Recognition of a helical surface on the exodeoxyribonuclease 7 small subunit

The target is the small subunit of exodeoxyribonuclease 7, and the binder is a 91-residue minibinder. The target site lies almost wholly on helices, and it poses a mixed problem. A greasy strip that includes L23, V27, L30, L41 and W44 must be covered by nonpolar side chains. Around it sit charged residues of both signs: E31, E48 and D59 are acidic, R20 and R62 basic. A binder therefore has to bury the strip without placing a wrong charge, or too much bulk, beside it.

The binder meets this surface with two helices, called here helix 1 and helix 2. Structures and outcomes alike are computed: each result is a predicted change in binding, not one observed in an experiment, and whether any of these designs really binds is unknown. Each candidate was built on the parent sequence, meaning the best design up to that point.

Target sequence: MSQEPPARPDPATLSYEQARAELVDVVQRLEQGAATLEDSLALWERGEALAARCQEWLDGARDRLARVSPASGGATEAPAPAERDR
Starting binder, the first parent sequence: PSEEERALSQARIAVRALAKALRREARGGGINREAASRMLSHVLRLEFEEMGESARRRLRRWIEREFEGDPVREELLRIYDRVEREFEESQ

Predicted complex (target, then binder):
């Protein structure tokens, strides 16, 4: 039986920009200390998953540019996102 | 505000978040110190992508002053130094 694909904000399915934005929110909520201990544990776990997603995306992009044909890569990833994009 | 200034601000917020978790654990709160340390490490790595060496050194000096006299200061600096070293080596 096929299942309807989830459209939920599972960190593994987020774009870099989406994961980055949510990570900022999670960190701010933890810094403010508004959550109970139980809620804080969930936020730490979610934050770790979001950060890992961001890192996977960056590692993957660099790997593709570095390991695929450099001749076909042209100018490469000059504006590593960091600055402006997402 | 530049991307570097934004990254520095976000890094400070993340450091404060870990500081709160470490204080809670010291009082027997039961927080998972390793998970919190891993999250801060990941956040610092991400923010370092947008920070030059000068901004990173400013963050370190800010940690030293912000947490002067606080037992969590040593742990925060240890995490910072490890992440900075890894950031420069494994990029």
């Amino acid at each position: 039986m096929s299942q309807e694909p989830p459209a939920r904000p599972d960190p593994a399915t987020l774009s870099y920009e989406q994961a980055r934005a949510e990570l900022v929110d999670v960190v701010q909520r933890l810094e403010q200390g508004a959550a109970t201990l139980e809620d804080s544990l969930a936020l730490w776990e979610r934050g770790e998953a979001l950060a890992a997603r961001c890192q996977e995306w960056l590692d993957g992009a660099r790997d593709r540019l570095a390991r695929v044909s450099p001749a076909s890569g042209g100018a490469t990833e000059a504006p590593a996102p960091a600055e402006r994009d997402r | 505000p530049s991307e570097e200034e934004r990254a520095l601000s976000q890094a400070r917020i993340a450091v404060r978040a870990l500081a709160k978790a470490l204080r809670r654990e010291a009082r027997g709160g039961g927080i998972n110190r390793e998970a919190a340390s891993r999250m801060l490490s990941h956040v610092l790595r991400l923010e370092f992508e947008e920070m030059g060496e000068s901004a990173r050194r400013r963050l370190r000096r800010w940690i030293e002053r912000e947490f002067e006299g606080d037992p969590v200061r040593e742990e925060l600096l240890r995490i910072y130094d490890r992440v900075e070293r890894e950031f420069e080596e494994s990029q």

The first candidate carried the mutation L46->F. L46, on helix 2 of the binder, packed against R20 and C54 of the target. With L46->F, this binder was predicted to grip the target much worse, and the parent sequence was kept. F46 still met R20 and C54 and added L23, but binder residues R38 and M39 both lost their packing on target E48. The larger aromatic ring probably fits poorly in a space that leucine fills, although the contacts alone do not account for so large a loss.

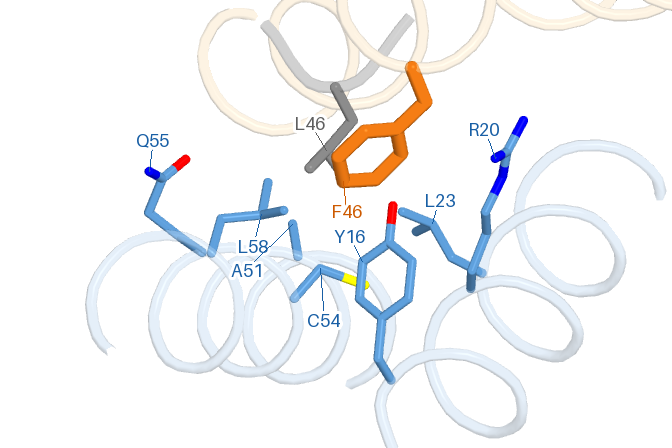
L46->F on the binder, with the old side chain in gray, the new one in orange, and target residues including R20, L23 and C54 in blue. Only one of the repeated predictions is pictured each time, with dashes for its possible hydrogen bonds; a bond that most other predictions lack is treated as absent in the text.

The next candidate joined two mutations, E3->R + M39->Q. E3, on helix 1, had no steady contact with the target; M39, on helix 2, lay over V27, L30, W44, G47 and E48. Looking at E3->R + M39->Q, the predicted binding verdict was unfavorable, and the parent sequence stood. R3 made no steady contact either. Q39 hydrogen-bonded to the backbone of W44 and kept W44 and G47, but lost V27, L30 and E48. A polar side chain is likely a poor match for this greasy patch, though the pair was not separated.

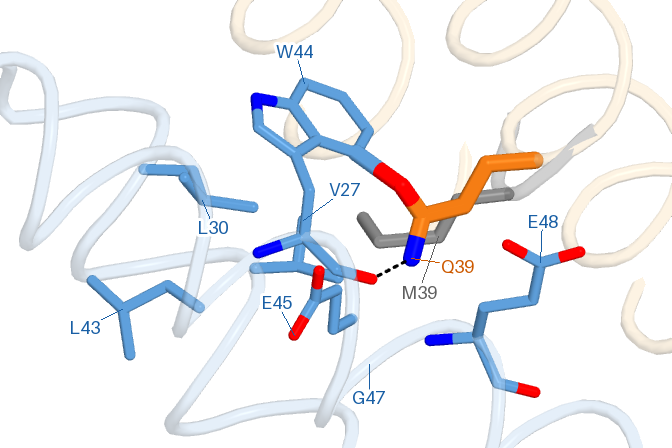
M39->Q on the binder, shown with target residues V27, L30, W44, G47 and E48.

R16->Q came next, on helix 1, where R16 packed against target E31. What R16->Q produced, where the target is concerned, was predicted binding about equal to the parent's, and the mutation was not carried forward. Q16 made only a light contact with E31. The arginine's packing there seems to have contributed little that the complex could not spare.

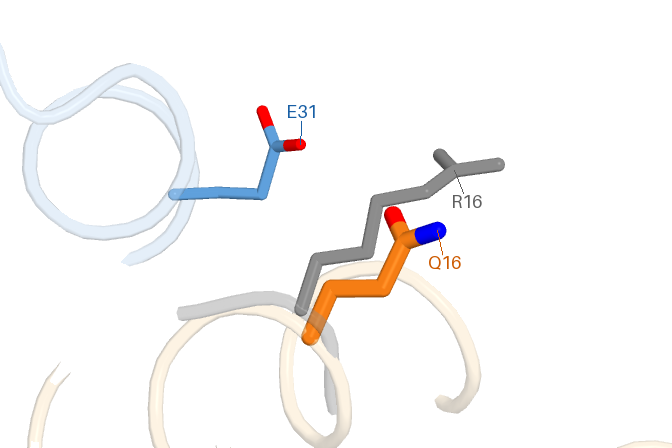
R16->Q on the binder, shown with target residue E31.

In the following candidate, R45->N shortened a helix 2 side chain that had only grazed target Q55. Predicted outcome of R45->N: it left the complex with the target about as stable as before, so the parent sequence was retained. N45 also grazed Q55 and nothing more. With so slight a contact before and after, the loss of length and charge probably had little to act on.

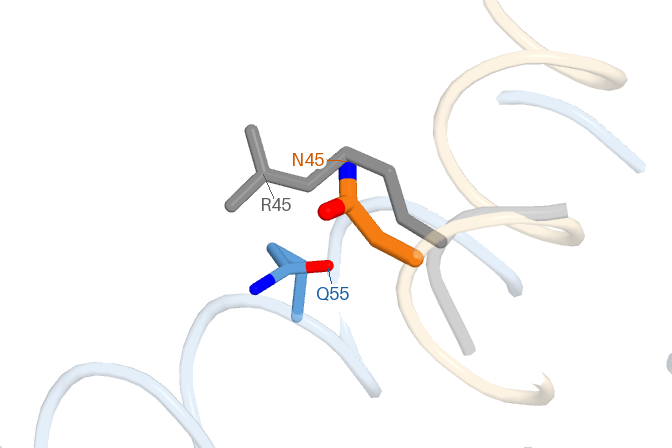
R45->N on the binder, shown with target residue Q55.

E47->L replaced an acidic residue on helix 2 that formed a salt bridge with target R20. With E47->L, this binder was predicted to grip the target worse, and the parent sequence remained. L47 touched R20 only lightly. Two binder neighbors turned to the same arginine, Q10 with a hydrogen bond and E50 with a salt bridge, while M39 lost its packing on V27. Leucine has no charge to offer R20, and the neighbors apparently did not make up the difference.

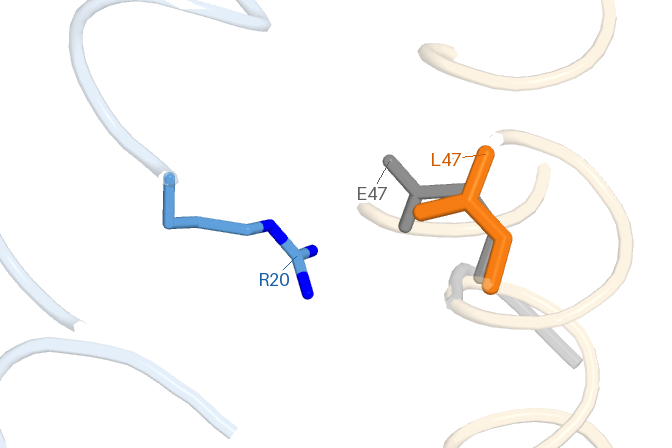
E47->L on the binder, shown with target residue R20.

K20->R exchanged one basic residue for another on helix 1. K20 packed on E31 and hydrogen-bonded to the backbone of E31 and Q32 in the target. Looking at K20->R, the predicted binding verdict was neutral, and K20 stayed in the parent sequence. R20 of the binder kept the hydrogen bond to the backbone of E31, lost the one to Q32, and packed on G33 instead of E31. The preserved positive charge and the surviving hydrogen bond may explain why so little changed.

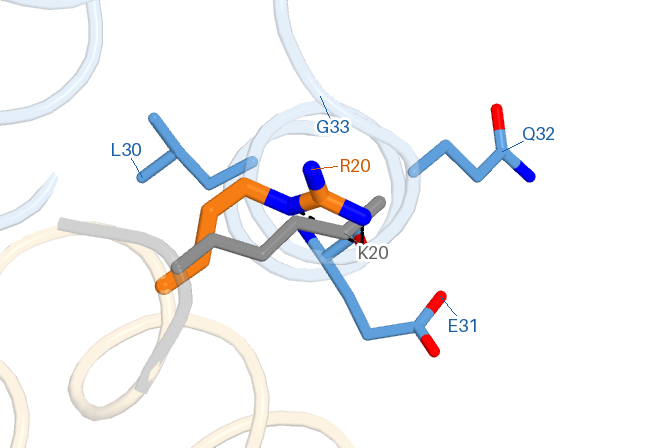
K20->R on the binder, shown with target residues L30, E31, Q32 and G33.

A14->S added a small polar group on helix 1, at a position that only brushed target V27. What A14->S produced, where the target is concerned, was essentially unaltered binding in the prediction, and the parent sequence was kept. S14 brushed V27 just as lightly. The two side chains are close in size, which probably left the fit undisturbed.

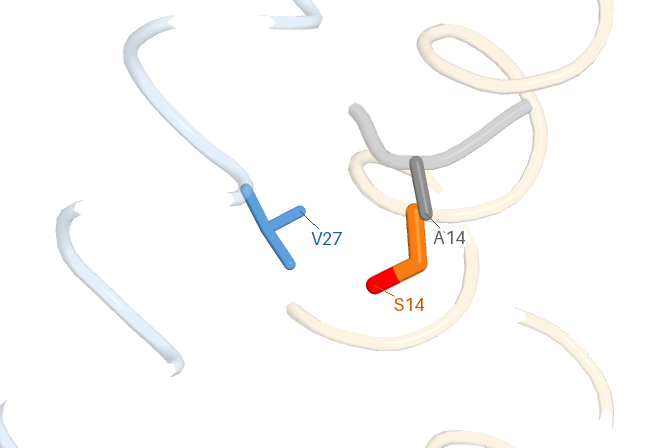
A14->S on the binder, shown with target residue V27.

A35->P changed a residue in the first turn of helix 2, where A35 had a marginal contact with target E48. Predicted outcome of A35->P: it stabilized the complex with the target, and P35 was carried into the parent sequence. The proline packed on L41. Its larger nonpolar side chain likely suits that leucine better than alanine's single methyl group did.

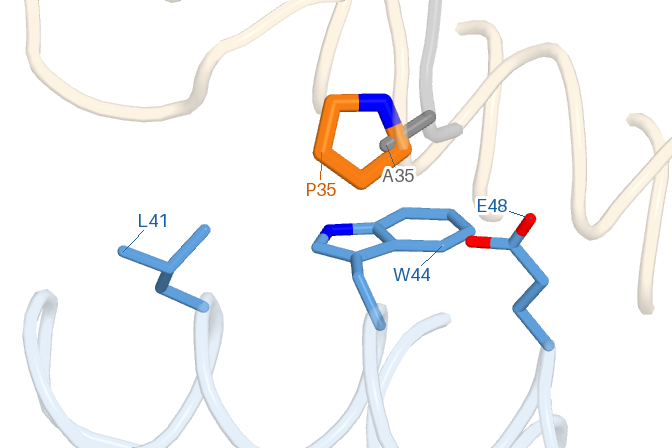
A35->P on the binder, shown with target residues L41, W44 and E48.

Two mutations were then combined, R16->M + E49->R. R16 packed on E31; E49, on helix 2, packed on L58 and formed a salt bridge with target R62. With R16->M + E49->R, this binder was predicted to grip the target far worse, and neither mutation was kept. M16 still packed on E31, and R49 still packed on L58, but R49 now set a positive charge close to R62. That repulsion is a plausible cause, though the candidate does not isolate it.

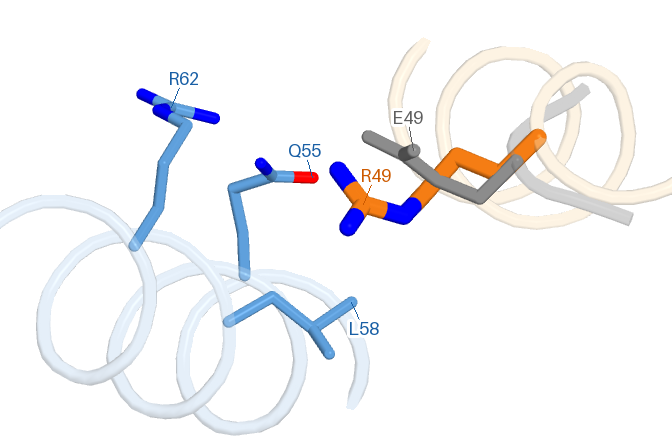
E49->R on the binder, shown with target residues Q55, L58 and R62.

A36->I enlarged a small residue on helix 2 that packed directly on target W44. Looking at A36->I, the predicted binding verdict was strongly unfavorable, and A36 was retained. I36 also packed on W44, but the whole pose shifted. Binder R24 gained a hydrogen bond to the backbone of Q32 and P35 reached W44, while Q10 lost V24 and I13 lost both V27 and E31. The extra bulk against the tryptophan probably pushed the helices out of their earlier seating.

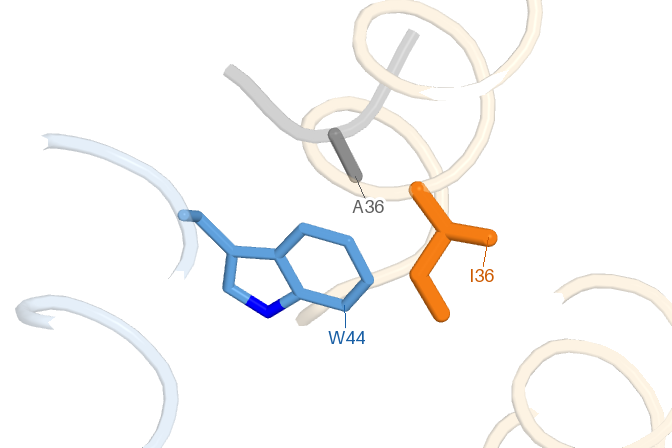
A36->I on the binder, shown with target residue W44.

L46->W returned to the helix 2 leucine, which in the current parent packed on A51 and C54. What L46->W produced, where the target is concerned, was much weaker predicted binding, and L46 stayed. The model could not place this candidate on the target with confidence, so there are no new contacts to interpret. Tryptophan is far larger than leucine, and crowding is a reasonable suspicion, no more.

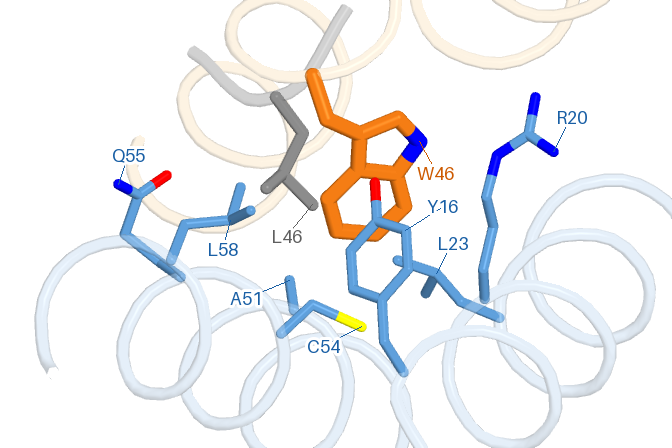
L46->W on the binder, shown with target residues including R20, L23, A51 and C54.

The next candidate paired I13->L + M39->F. I13, on helix 1, packed on V27 and E31; M39 covered V27, L30, W44, G47 and E48. Predicted outcome of I13->L + M39->F: together they stabilized the complex with the target, and both entered the parent sequence. L13 kept E31 but not V27, while F39 kept V27, L30, W44 and G47 and gave up E48. An aromatic ring probably suits this nonpolar patch, but the gain belongs to the pair, since neither mutation was modelled alone.

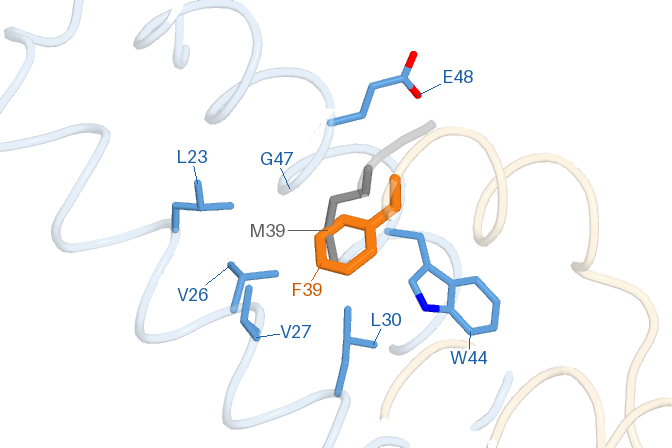
M39->F on the binder, shown with target residues including V27, L30, W44, G47 and E48.

A14->D + A36->F followed. A14 still only brushed V27, and A36 packed on W44. With A14->D + A36->F, this binder was predicted to grip the target far worse, and both alanines remained. D14 touched V27 no more firmly, and F36 packed on W44. L18 gained W44 and F39 gained L23, but Q10 lost V24, and L13 and R16 both lost E31. The bulk of phenylalanine at position 36 may have disturbed helix 1's contacts, although the new charge at position 14 cannot be excluded.

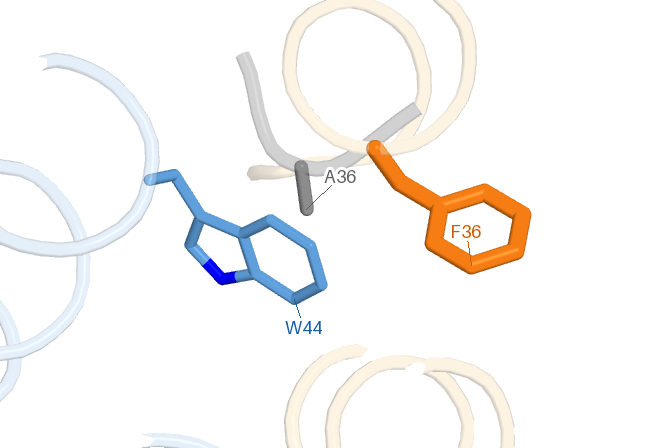
A36->F on the binder, shown with target residue W44.

E47->K reversed the charge at the residue that held the salt bridge with target R20. Looking at E47->K, the predicted binding verdict was strongly unfavorable, and E47 was kept. K47 lay near R20 with a charge of the same sign. F39 gained L23 and V26, and H42 gained A51, but E49 lost its hydrogen bond to Q55 and its packing on L58, and moved away from D59. Repulsion between two positive charges is the likely reason.

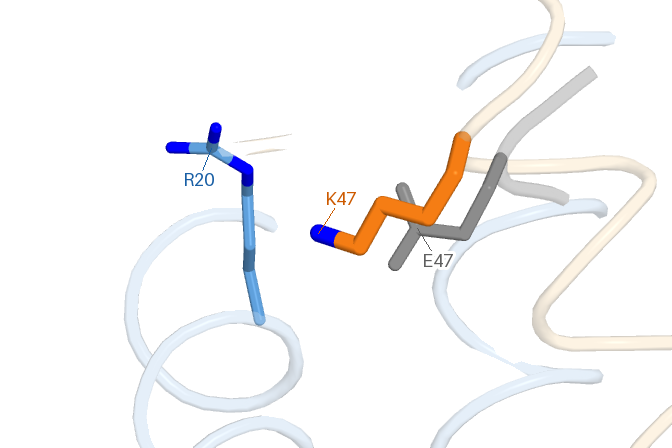
E47->K on the binder, shown with target residue R20.

E47->R tested the other common basic residue at the same place, again replacing the salt bridge with R20. What E47->R produced, where the target is concerned, was much weaker binding by prediction, and the parent sequence did not change. No reliable placement on the target emerged, so the contacts of R47 cannot be described. Like charge facing R20 would again be consistent with the result.

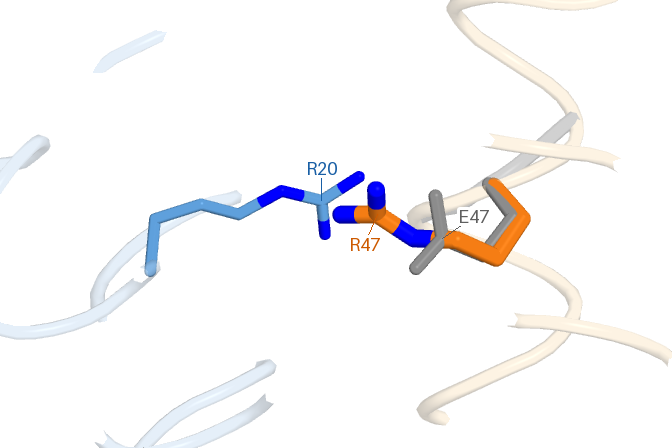
E47->R on the binder, laid onto the earlier design's pose, shown with target residue R20.

N32->E altered a residue at the start of helix 2 that packed on target L41. Predicted outcome of N32->E: it stabilized the complex with the target, and E32 joined the parent sequence. E32 packed on L37 and hydrogen-bonded to W44, while the neighboring I31 took up packing on L41. The longer, charged side chain probably allows the new polar contact without leaving L41 uncovered.

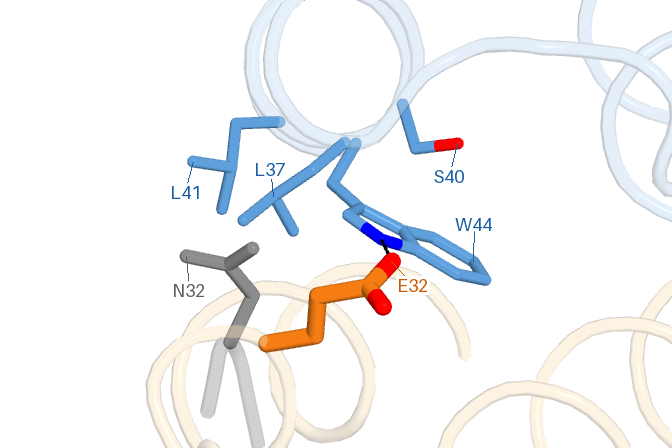
N32->E on the binder, shown with target residues L37, S40, L41 and W44.

This parent sequence is the best design overall, with a large predicted improvement over the starting binder. It carries I13->L, N32->E, A35->P and M39->F.

Final binder: PSEEERALSQARLAVRALAKALRREARGGGIEREPASRFLSHVLRLEFEEMGESARRRLRRWIEREFEGDPVREELLRIYDRVEREFEESQ

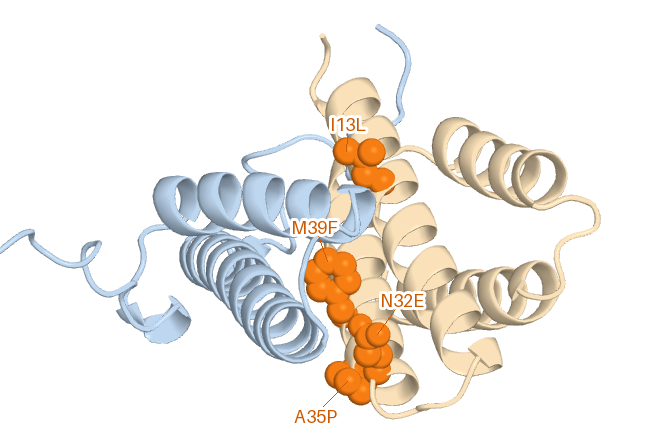
The whole final complex, with the target in pale blue, the binder in pale orange, and the side chains that differ from the start as orange spheres.

What this target wants, as far as the predictions go, is a close-fitting helix 2 with its charges in the right places. Position 47 gives the clearest lesson: they favor an acid opposite R20, with leucine worse and lysine or arginine much worse. At position 49 an acid facing R62 is also preferred, though its reversal was modelled only alongside a change at position 16.

Size matters as much as charge. Position 46 favors leucine, which packs near R20, A51 and C54; phenylalanine and tryptophan both cost a great deal. Position 36 favors alanine against W44. Isoleucine there was strongly unfavorable by itself, and phenylalanine was so in company with A14->D. Position 39, by contrast, has room for a large nonpolar side chain over V27, L30 and W44: phenylalanine appeared in a favorable pair, glutamine in an unfavorable one.

At the start of helix 2, proline at position 35 and glutamate at position 32 were each favored on their own, next to L37, L41 and W44. Positions 14, 16, 20 and 45 tolerated the mild single changes modelled there, so they look like poor places to seek large gains. The predictions therefore favor covering the greasy strip, keeping acids opposite the target's arginines, and avoiding both basic residues near R20 and added bulk at positions 36 and 46.